# Designing a minibinder against TerB

Let's begin with a phenylalanine. It sits on a helix of our target, the tellurite resistance protein TerB from Bacteroides, where it joins a leucine and a methionine in a greasy patch bordered by polar side chains.

Here is the target: MRTQGIIVLGKLLVELAAVDGRPNDNELMYIFQLMNKLSIPLEELPQLKNMTDTEVIAAIKSLDDSVKSQLPFMMYHLINSDGLATPEEIRSFETVMQAIGRPLSYASFHTIVKNSNS

And here is our starting minibinder, 93 residues long: MEEILKRETAEQRKKVLEAAQKIVDILMDPDGDIEEDMKLVAFYAREYYPHRRILKALLKEYGKYSPEAAKFYRSISLLEDGYTVEEVHKELN

This is the structural model for those sequences.
Amino acid sequence: MRTQGIIVLGKLLVELAAVDGRPNDNELMYIFQLMNKLSIPLEELPQLKNMTDTEVIAAIKSLDDSVKSQLPFMMYHLINSDGLATPEEIRSFETVMQAIGRPLSYASFHTIVKNSNS
Amino acid sequence: MEEILKRETAEQRKKVLEAAQKIVDILMDPDGDIEEDMKLVAFYAREYYPHRRILKALLKEYGKYSPEAAKFYRSISLLEDGYTVEEVHKELN
């Protein structure tokens, strides 16, 4: 399984968690358990360092709609794991959502998630 | 007997977490050689894969002192029960 959308997703989540430094222990445990549940082969992840931005976007756009629907929740979970979202995390969230053709502001999504729990 | 198991489990939890962190460090290094990085990740994955269930136990333990860790523990448990990530967010919030 060389370059598949799900493997690229794993790399994206690692990069998001590490965008402002090394991930904290909670983020690390979450990412690795999630990658295990998604059957992402850890030893293949370095191959993705050769991918261009265009190839990454194409791989993520090729994901099933059900996976794309879950993506903002995955990112939101990581961004909110240790408190307030940083500007880098917010920008990453919005950039990914724009890239997959589902533009979504972080502020709007935050409001949606908070209101949906009522 | 149980104290011995608790000590070894805590030490193994630290080792698994350190291996996971090493893998992240390798992935985030822009200067690494791809084929060597694959070998290095495979090396650290040998510590991670056999013991990866220990990370869930660590989240449970941290959850006694941290609402964030407790939430992560519950999220992983729900994923294991077959919930989607969206369903997990709805359940936890």

That phenylalanine is target Phe32. The binder's first two helices gather around it, the third lies near target Gln33, and the fourth reaches target Phe73. Each step mutates the parent sequence, meaning the best design so far. All the structures and binding effects I describe are computed predictions, and none comes from the bench.

Step 1. The combination of p.Leu17Glu, p.Gln21Arg and p.Glu86His is predicted to be highly unfavorable for binding. In the parent sequence, helix 1 rests Leu17 on target Asp25, Leu28 and Met29, and Gln21 on target Arg22 and Leu28, while Glu86 in helix 4 meets target Phe73. The variant cannot be placed reliably. Plausibly, putting like charges beside Asp25 and Arg22 contributes.

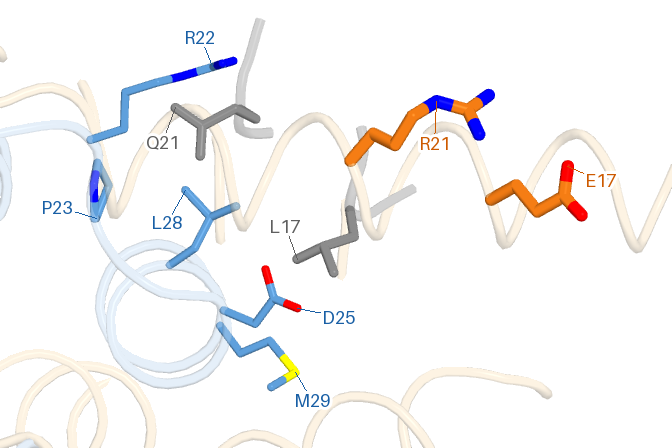
Here p.Leu17Glu and p.Gln21Arg are overlaid on the earlier pose, with old side chains gray, new ones orange, and target residues, including Arg22, Asp25 and Leu28, blue. The close-ups each come from a single predicted structure, whose polar contacts are dashed; only those that persist from model to model count as bonds in the text.

Step 2. With p.Tyr48Thr, p.Phe72Leu and p.Glu86Pro, the modelled binder appears to hold the target less tightly. Binder Tyr48, in helix 2, originally hydrogen-bonds to the backbone of target Phe32, and Phe72, in helix 3, lies against target Tyr30 and His77. No dependable pose emerges, so we can only suspect the two lost rings, or proline's strain on helix 4.

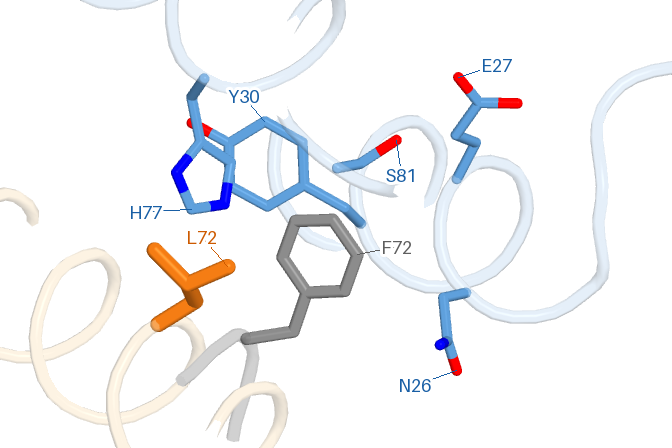
We see p.Phe72Leu superimposed on the earlier pose, near target Asn26, Tyr30 and His77.

Step 3. For p.Gln21Ile with p.Asn93Tyr, predicted affinity probably sinks far below that of the parent sequence. Isoleucine removes a polar group beside target Arg22, and tyrosine enlarges the binder's last residue, which had a backbone hydrogen bond with target Asn117. The variant's placement is uncertain, leaving the cause open.

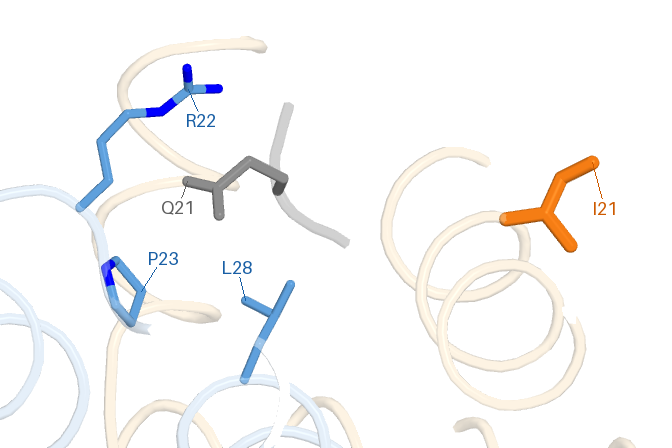
The earlier pose frames p.Gln21Ile beside target Arg22, Pro23 and Leu28.

Step 4. In the model, p.Met38Arg, p.Arg53Glu and p.Leu58Phe, all in helix 2, render the binder less sticky toward the target. Arg38 keeps methionine's contacts with target Pro46 and Gln47, adding a salt bridge to Glu44 and a hydrogen bond to the Glu43 backbone. Binder position 58 still meets target Met29, and 53 has no lasting partner. Binder Ala20 does lose target Leu28, but the contacts hardly explain the decline.

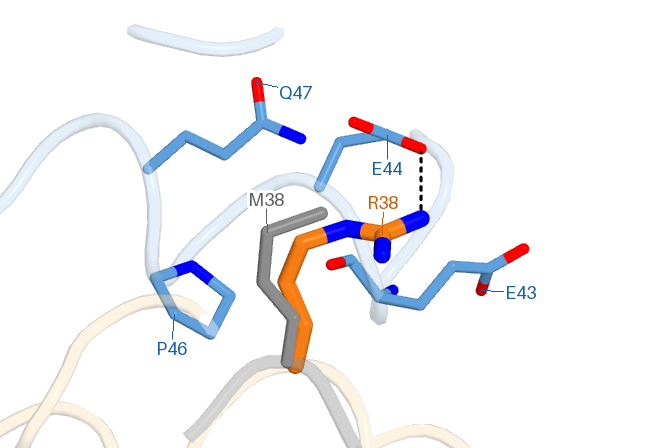
This is p.Met38Arg with target Glu43, Glu44, Pro46 and Gln47.

Step 5. The computed consequence of p.Val41Asn and p.Leu59Phe is weakened binding. In helix 2, Val41 sits against target Leu42, Glu43 and Pro46, whereas asparagine finds no steady partner. The binder adopts a different pose, with position 59 leaving target Met29 for Arg91, Ser92 and Thr95. Perhaps a polar side chain suits the leucine and proline surface poorly.

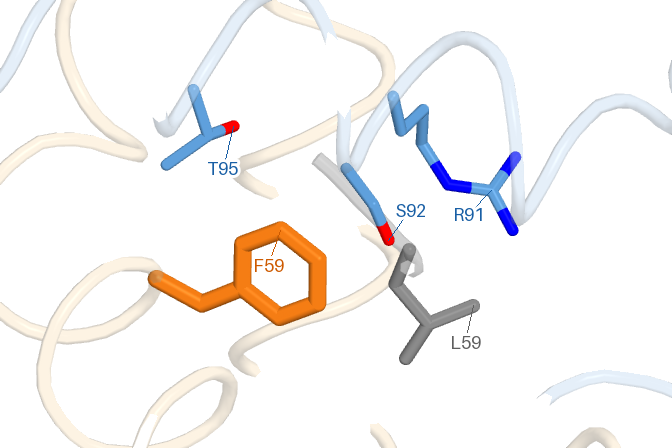
With the old binder laid onto the new pose, p.Leu59Phe appears beside target Arg91, Ser92 and Thr95.

Step 6. Within the binder, p.Gly63Ala and p.Lys90Phe greatly increase predicted affinity. In helix 4, Lys90 only grazes target Asn117, but phenylalanine settles against Phe73, Ser116 and Asn117, plausibly burying more surface. Binder Ala63 makes no stable contact, though alanine may stiffen helix 2. Elsewhere, binder Leu79 gains a backbone hydrogen bond with target Lys37. We cannot divide the credit, and both mutations enter the parent sequence.

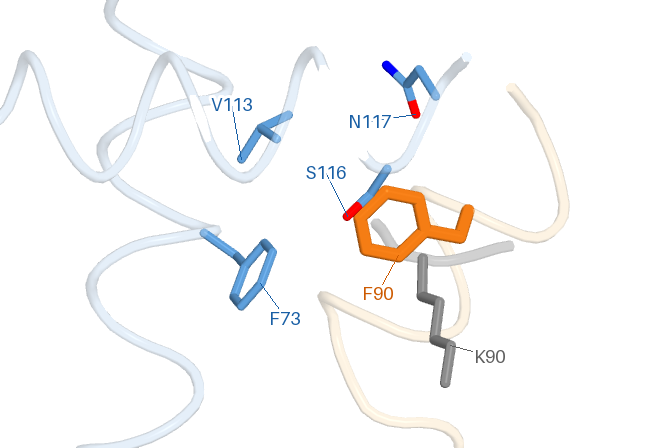
Target Phe73, Val113, Ser116 and Asn117 are drawn with p.Lys90Phe.

Step 7. Together, p.Asp29Gln, p.Glu80Asp and p.His89Tyr are predicted to be favorable for binding. Binder His89 merely brushes the target, while tyrosine reaches target Phe73, Tyr76, His77 and Val113. Binder position 29 keeps its backbone hydrogen bond with target Lys49, and 80 stays marginal. The larger ring on helix 4 seems the likeliest contributor, and all three mutations carry forward.

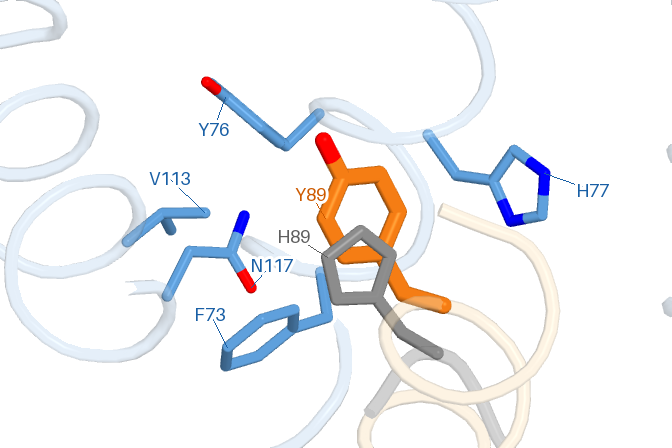
Here is p.His89Tyr among target Phe73, Tyr76, His77 and Val113.

Step 8. With p.Tyr48Arg and p.Arg52Lys, the binder is expected to bind far less tightly. In helix 2, Tyr48 leans on target Phe32, while Arg52 scarcely reaches target Gln33. The variant has no trustworthy pose. As in step 2, the ring at 48 is gone, which suggests that it matters, although neither step isolates it.

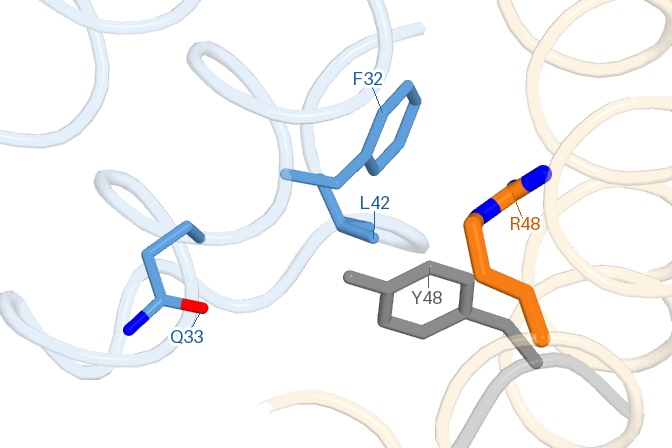
We see p.Tyr48Arg beside target Phe32, Gln33 and Leu42.

Step 9. The computed affinity of the p.Val41Leu and p.Arg52Gln variant probably falls far below that of the parent sequence. Leucine keeps target Glu43 and Pro46 but loses Leu42, and binder Ile26 loses its backbone hydrogen bond with target Lys49. Binder position 52 remains peripheral. Since asparagine also accompanied a decline, position 41 may need valine's shape as well as its greasiness.

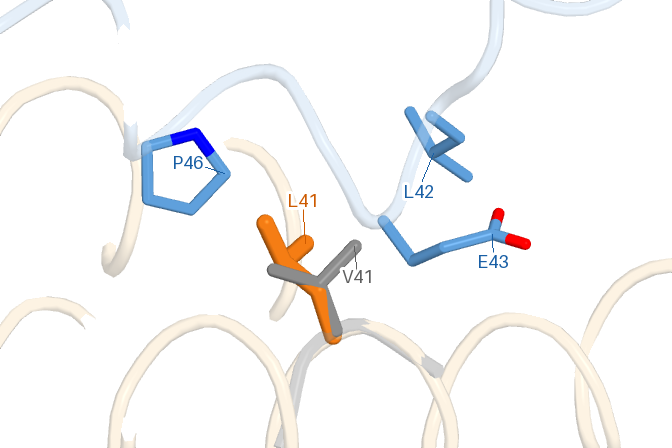
This view shows p.Val41Leu with target Leu42, Glu43 and Pro46.

Step 10. The predicted result of p.Ile76Lys and p.Tyr89Thr is weaker binding. Binder Ile76, in helix 3, touches target Gln33, and Tyr89 covers the patch around target Phe73. Neither replacement keeps a steady contact. Threonine is presumably too short, and lysine may prefer water, so either could be responsible.

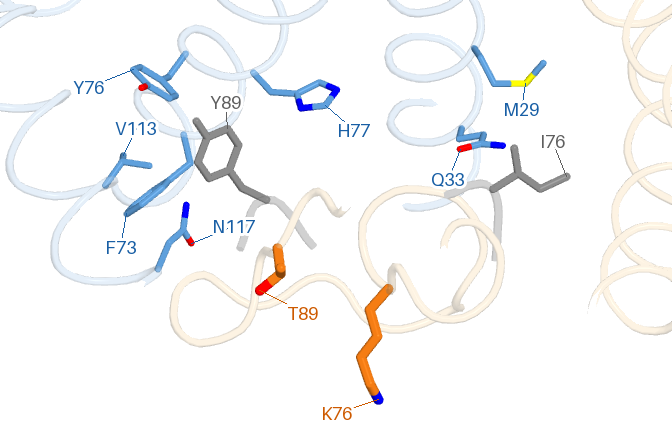
Both p.Tyr89Thr and p.Ile76Lys appear with target Gln33, Phe73, Tyr76 and His77.

Step 11. As modelled, p.Ala20Trp and p.Glu86Trp make the binder much less sticky. Ala20 in helix 1 lies directly against target Phe32, where tryptophan probably lacks room, though there is no reliable pose to check. Binder Glu86, next to target Phe73, has now changed in three losing variants, always alongside other mutations.

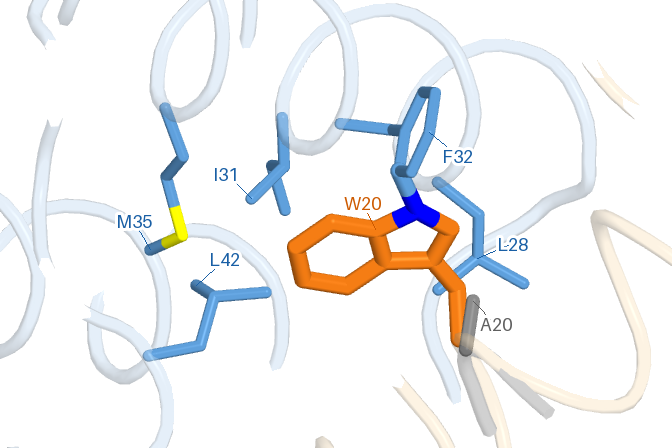
Target Leu28, Ile31, Phe32 and Met35 accompany p.Ala20Trp.

Step 12. Within the binder, p.Lys15Arg and p.Gln29Asp leave predicted affinity about the same, and neither is kept. Position 15, in helix 1, has no regular target partner. Loop position 29 bonds with target Lys49 through the backbone, whichever side chain it carries. This reversal suggests that glutamine contributed little in step 7.

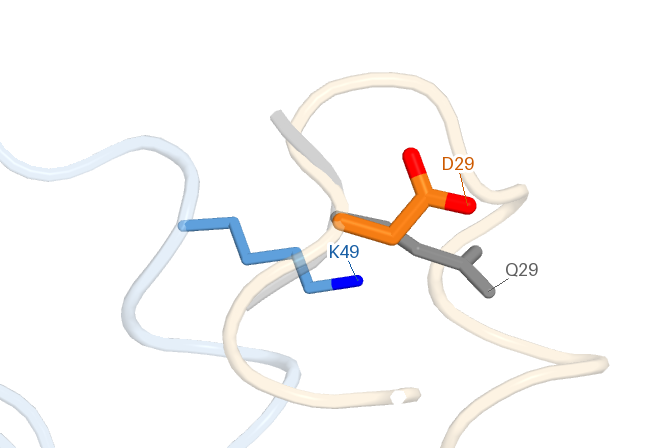
Here p.Gln29Asp is drawn beside target Lys49.

Step 13. The set p.Val24Met, p.Asp31Ser and p.Leu79Lys is computed to be strongly unfavorable for binding. Val24 in helix 1 nestles among target Val14, Pro23 and Phe32. Leu79 in helix 3 lies along target Gln33, Leu34 and Lys37, while loop residue Asp31 only skims target Lys49. Without a credible pose, crowding by methionine and repulsion between lysines remain guesses.

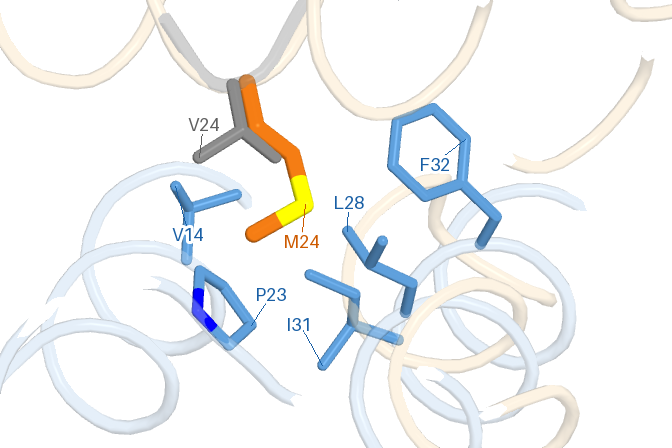
Overlaid on the earlier pose, p.Val24Met sits near target Val14, Pro23 and Phe32.

Step 14. With p.Leu27Tyr and p.Ala42Tyr, the modelled binder appears to grip much less tightly. Leu27 in helix 1 fits against target Val14, Leu45 and Pro46. Tyrosine there gains hydrogen bonds to target Lys11 and Glu15 but gives up Pro46. In helix 2, Tyr42 meets target Glu43 more fully than alanine did. I would infer that the added contacts fail to repay disturbed hydrophobic packing.

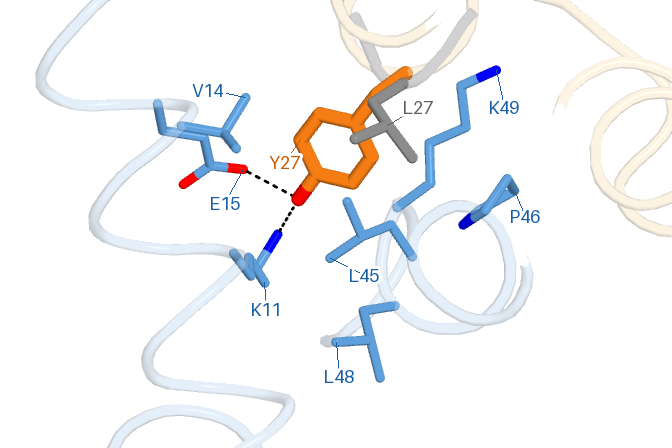
We see p.Leu27Tyr among target Lys11, Val14, Glu15, Leu45 and Pro46.

Step 15. For p.Glu8Gln with p.Tyr49Arg, predicted affinity probably stays level with the parent sequence, which is retained. Position 8, in helix 1, makes no sustained contact. In helix 2, Tyr49 rests on target Leu42, whereas arginine just brushes Glu43. That ring seems dispensable, although gains elsewhere, such as a hydrogen bond from binder Asp80 to target Asn36, may compensate.

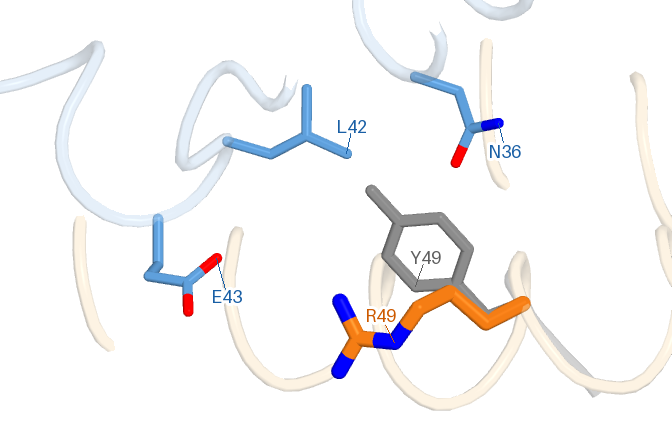
This is p.Tyr49Arg near target Asn36, Leu42 and Glu43.

Step 16. In the prediction, p.Met38Glu and p.Phe72His render the binder stickier toward the target. Binder Glu38 stays on target Pro46 and hydrogen-bonds to Gln47. Binder His72 stays on target Met29 and hydrogen-bonds to Gln33. Each retains some packing while offering a glutamine a polar partner, so either might explain the gain. Both join the parent sequence.

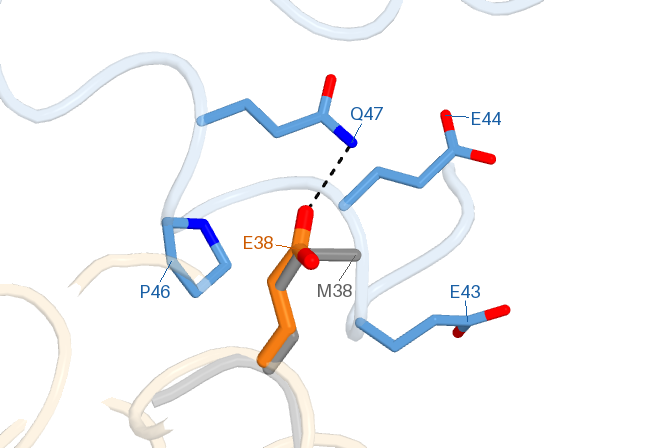
Target Glu43, Glu44, Pro46 and Gln47 are shown with p.Met38Glu.

Step 17. The expected consequence of p.Arg13Tyr and p.Leu17Arg is weakened binding. In helix 1, position 13 trades a salt bridge with target Asp25 and a hydrogen bond with Asn26 for contact with Met29. Binder Arg17 takes over the salt bridge but abandons leucine's contacts with target Leu28 and Met29. Relocating the charge apparently cannot make up for those losses.

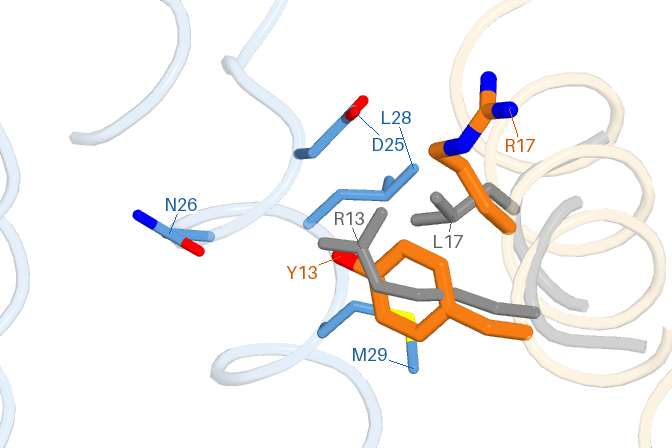
Here are p.Leu17Arg and p.Arg13Tyr with target Asp25, Asn26, Leu28 and Met29.

Step 18. Within the binder, p.Ile23Ala and p.His72Met sharply decrease predicted affinity. Ala23 in helix 1 still touches target Phe32, though alanine offers less surface than isoleucine. Binder Met72 loses histidine's hold on target Met29 and Gln33. Binder Val24 and Val41 also lose target Val14 and Pro46, respectively, hinting at a wider loosening.

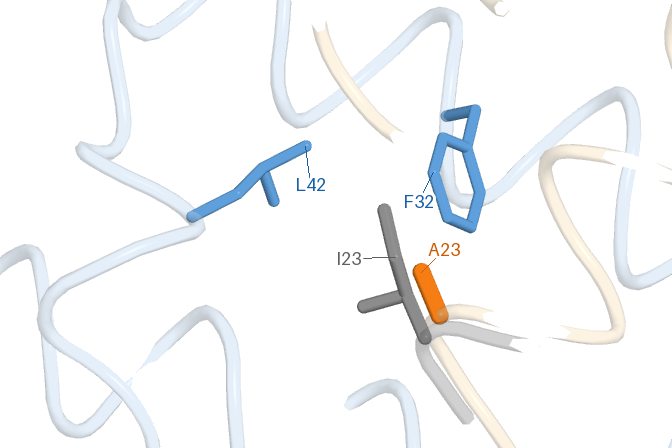
This view places p.Ile23Ala beside target Phe32 and Leu42.

Our best design is therefore the one from step 16, predicted to bind far better than the start. It carries p.Asp29Gln, p.Met38Glu, p.Gly63Ala, p.Phe72His, p.Glu80Asp, p.His89Tyr and p.Lys90Phe, and its interface is modelled with confidence.

Here is its sequence: MEEILKRETAEQRKKVLEAAQKIVDILMQPDGDIEEDEKLVAFYAREYYPHRRILKALLKEYAKYSPEAAKHYRSISLLDDGYTVEEVYFELN

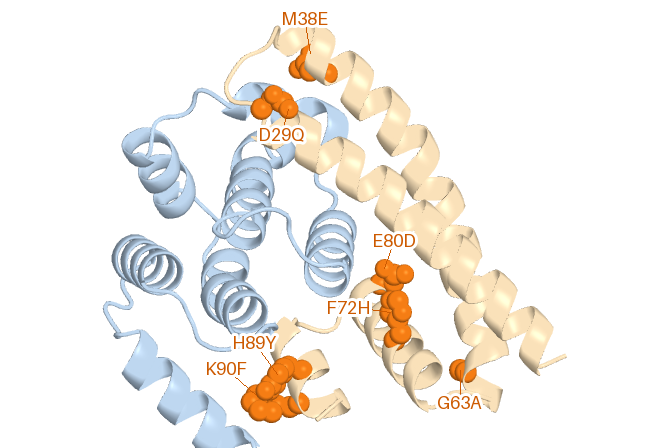
The whole final complex shows the target in pale blue and the binder in pale orange, with orange spheres for side chains that differ from the start.

So what does this target want? Remembering that these mutations always came in groups, the predictions favor a closely fitted hydrophobic core. Binder Ala20, Ile23, Val24 and aromatic Tyr48 surround target Phe32. Binder Leu17 covers target Leu28 and Met29, and binder Leu27 and Val41 flank target Pro46. At the second patch, around target Phe73, they favor large aromatic rings at binder positions 89 and 90, with Glu86 retained.

Around the edges, they favor polar partners: binder Arg13 for target Asp25, Glu38 for target Gln47, and His72 for target Gln33. Binder positions 8, 15, 29 and 49 appear to tolerate the substitutions tried.

The predictions discourage enlarging binder positions 20, 24, 27 and 41, shrinking 23 or 89, and putting charges at 17, 48, 76 or 79. They also give us reason to check the packing before celebrating a new hydrogen bond or salt bridge, because several variants gain one and still lose predicted affinity.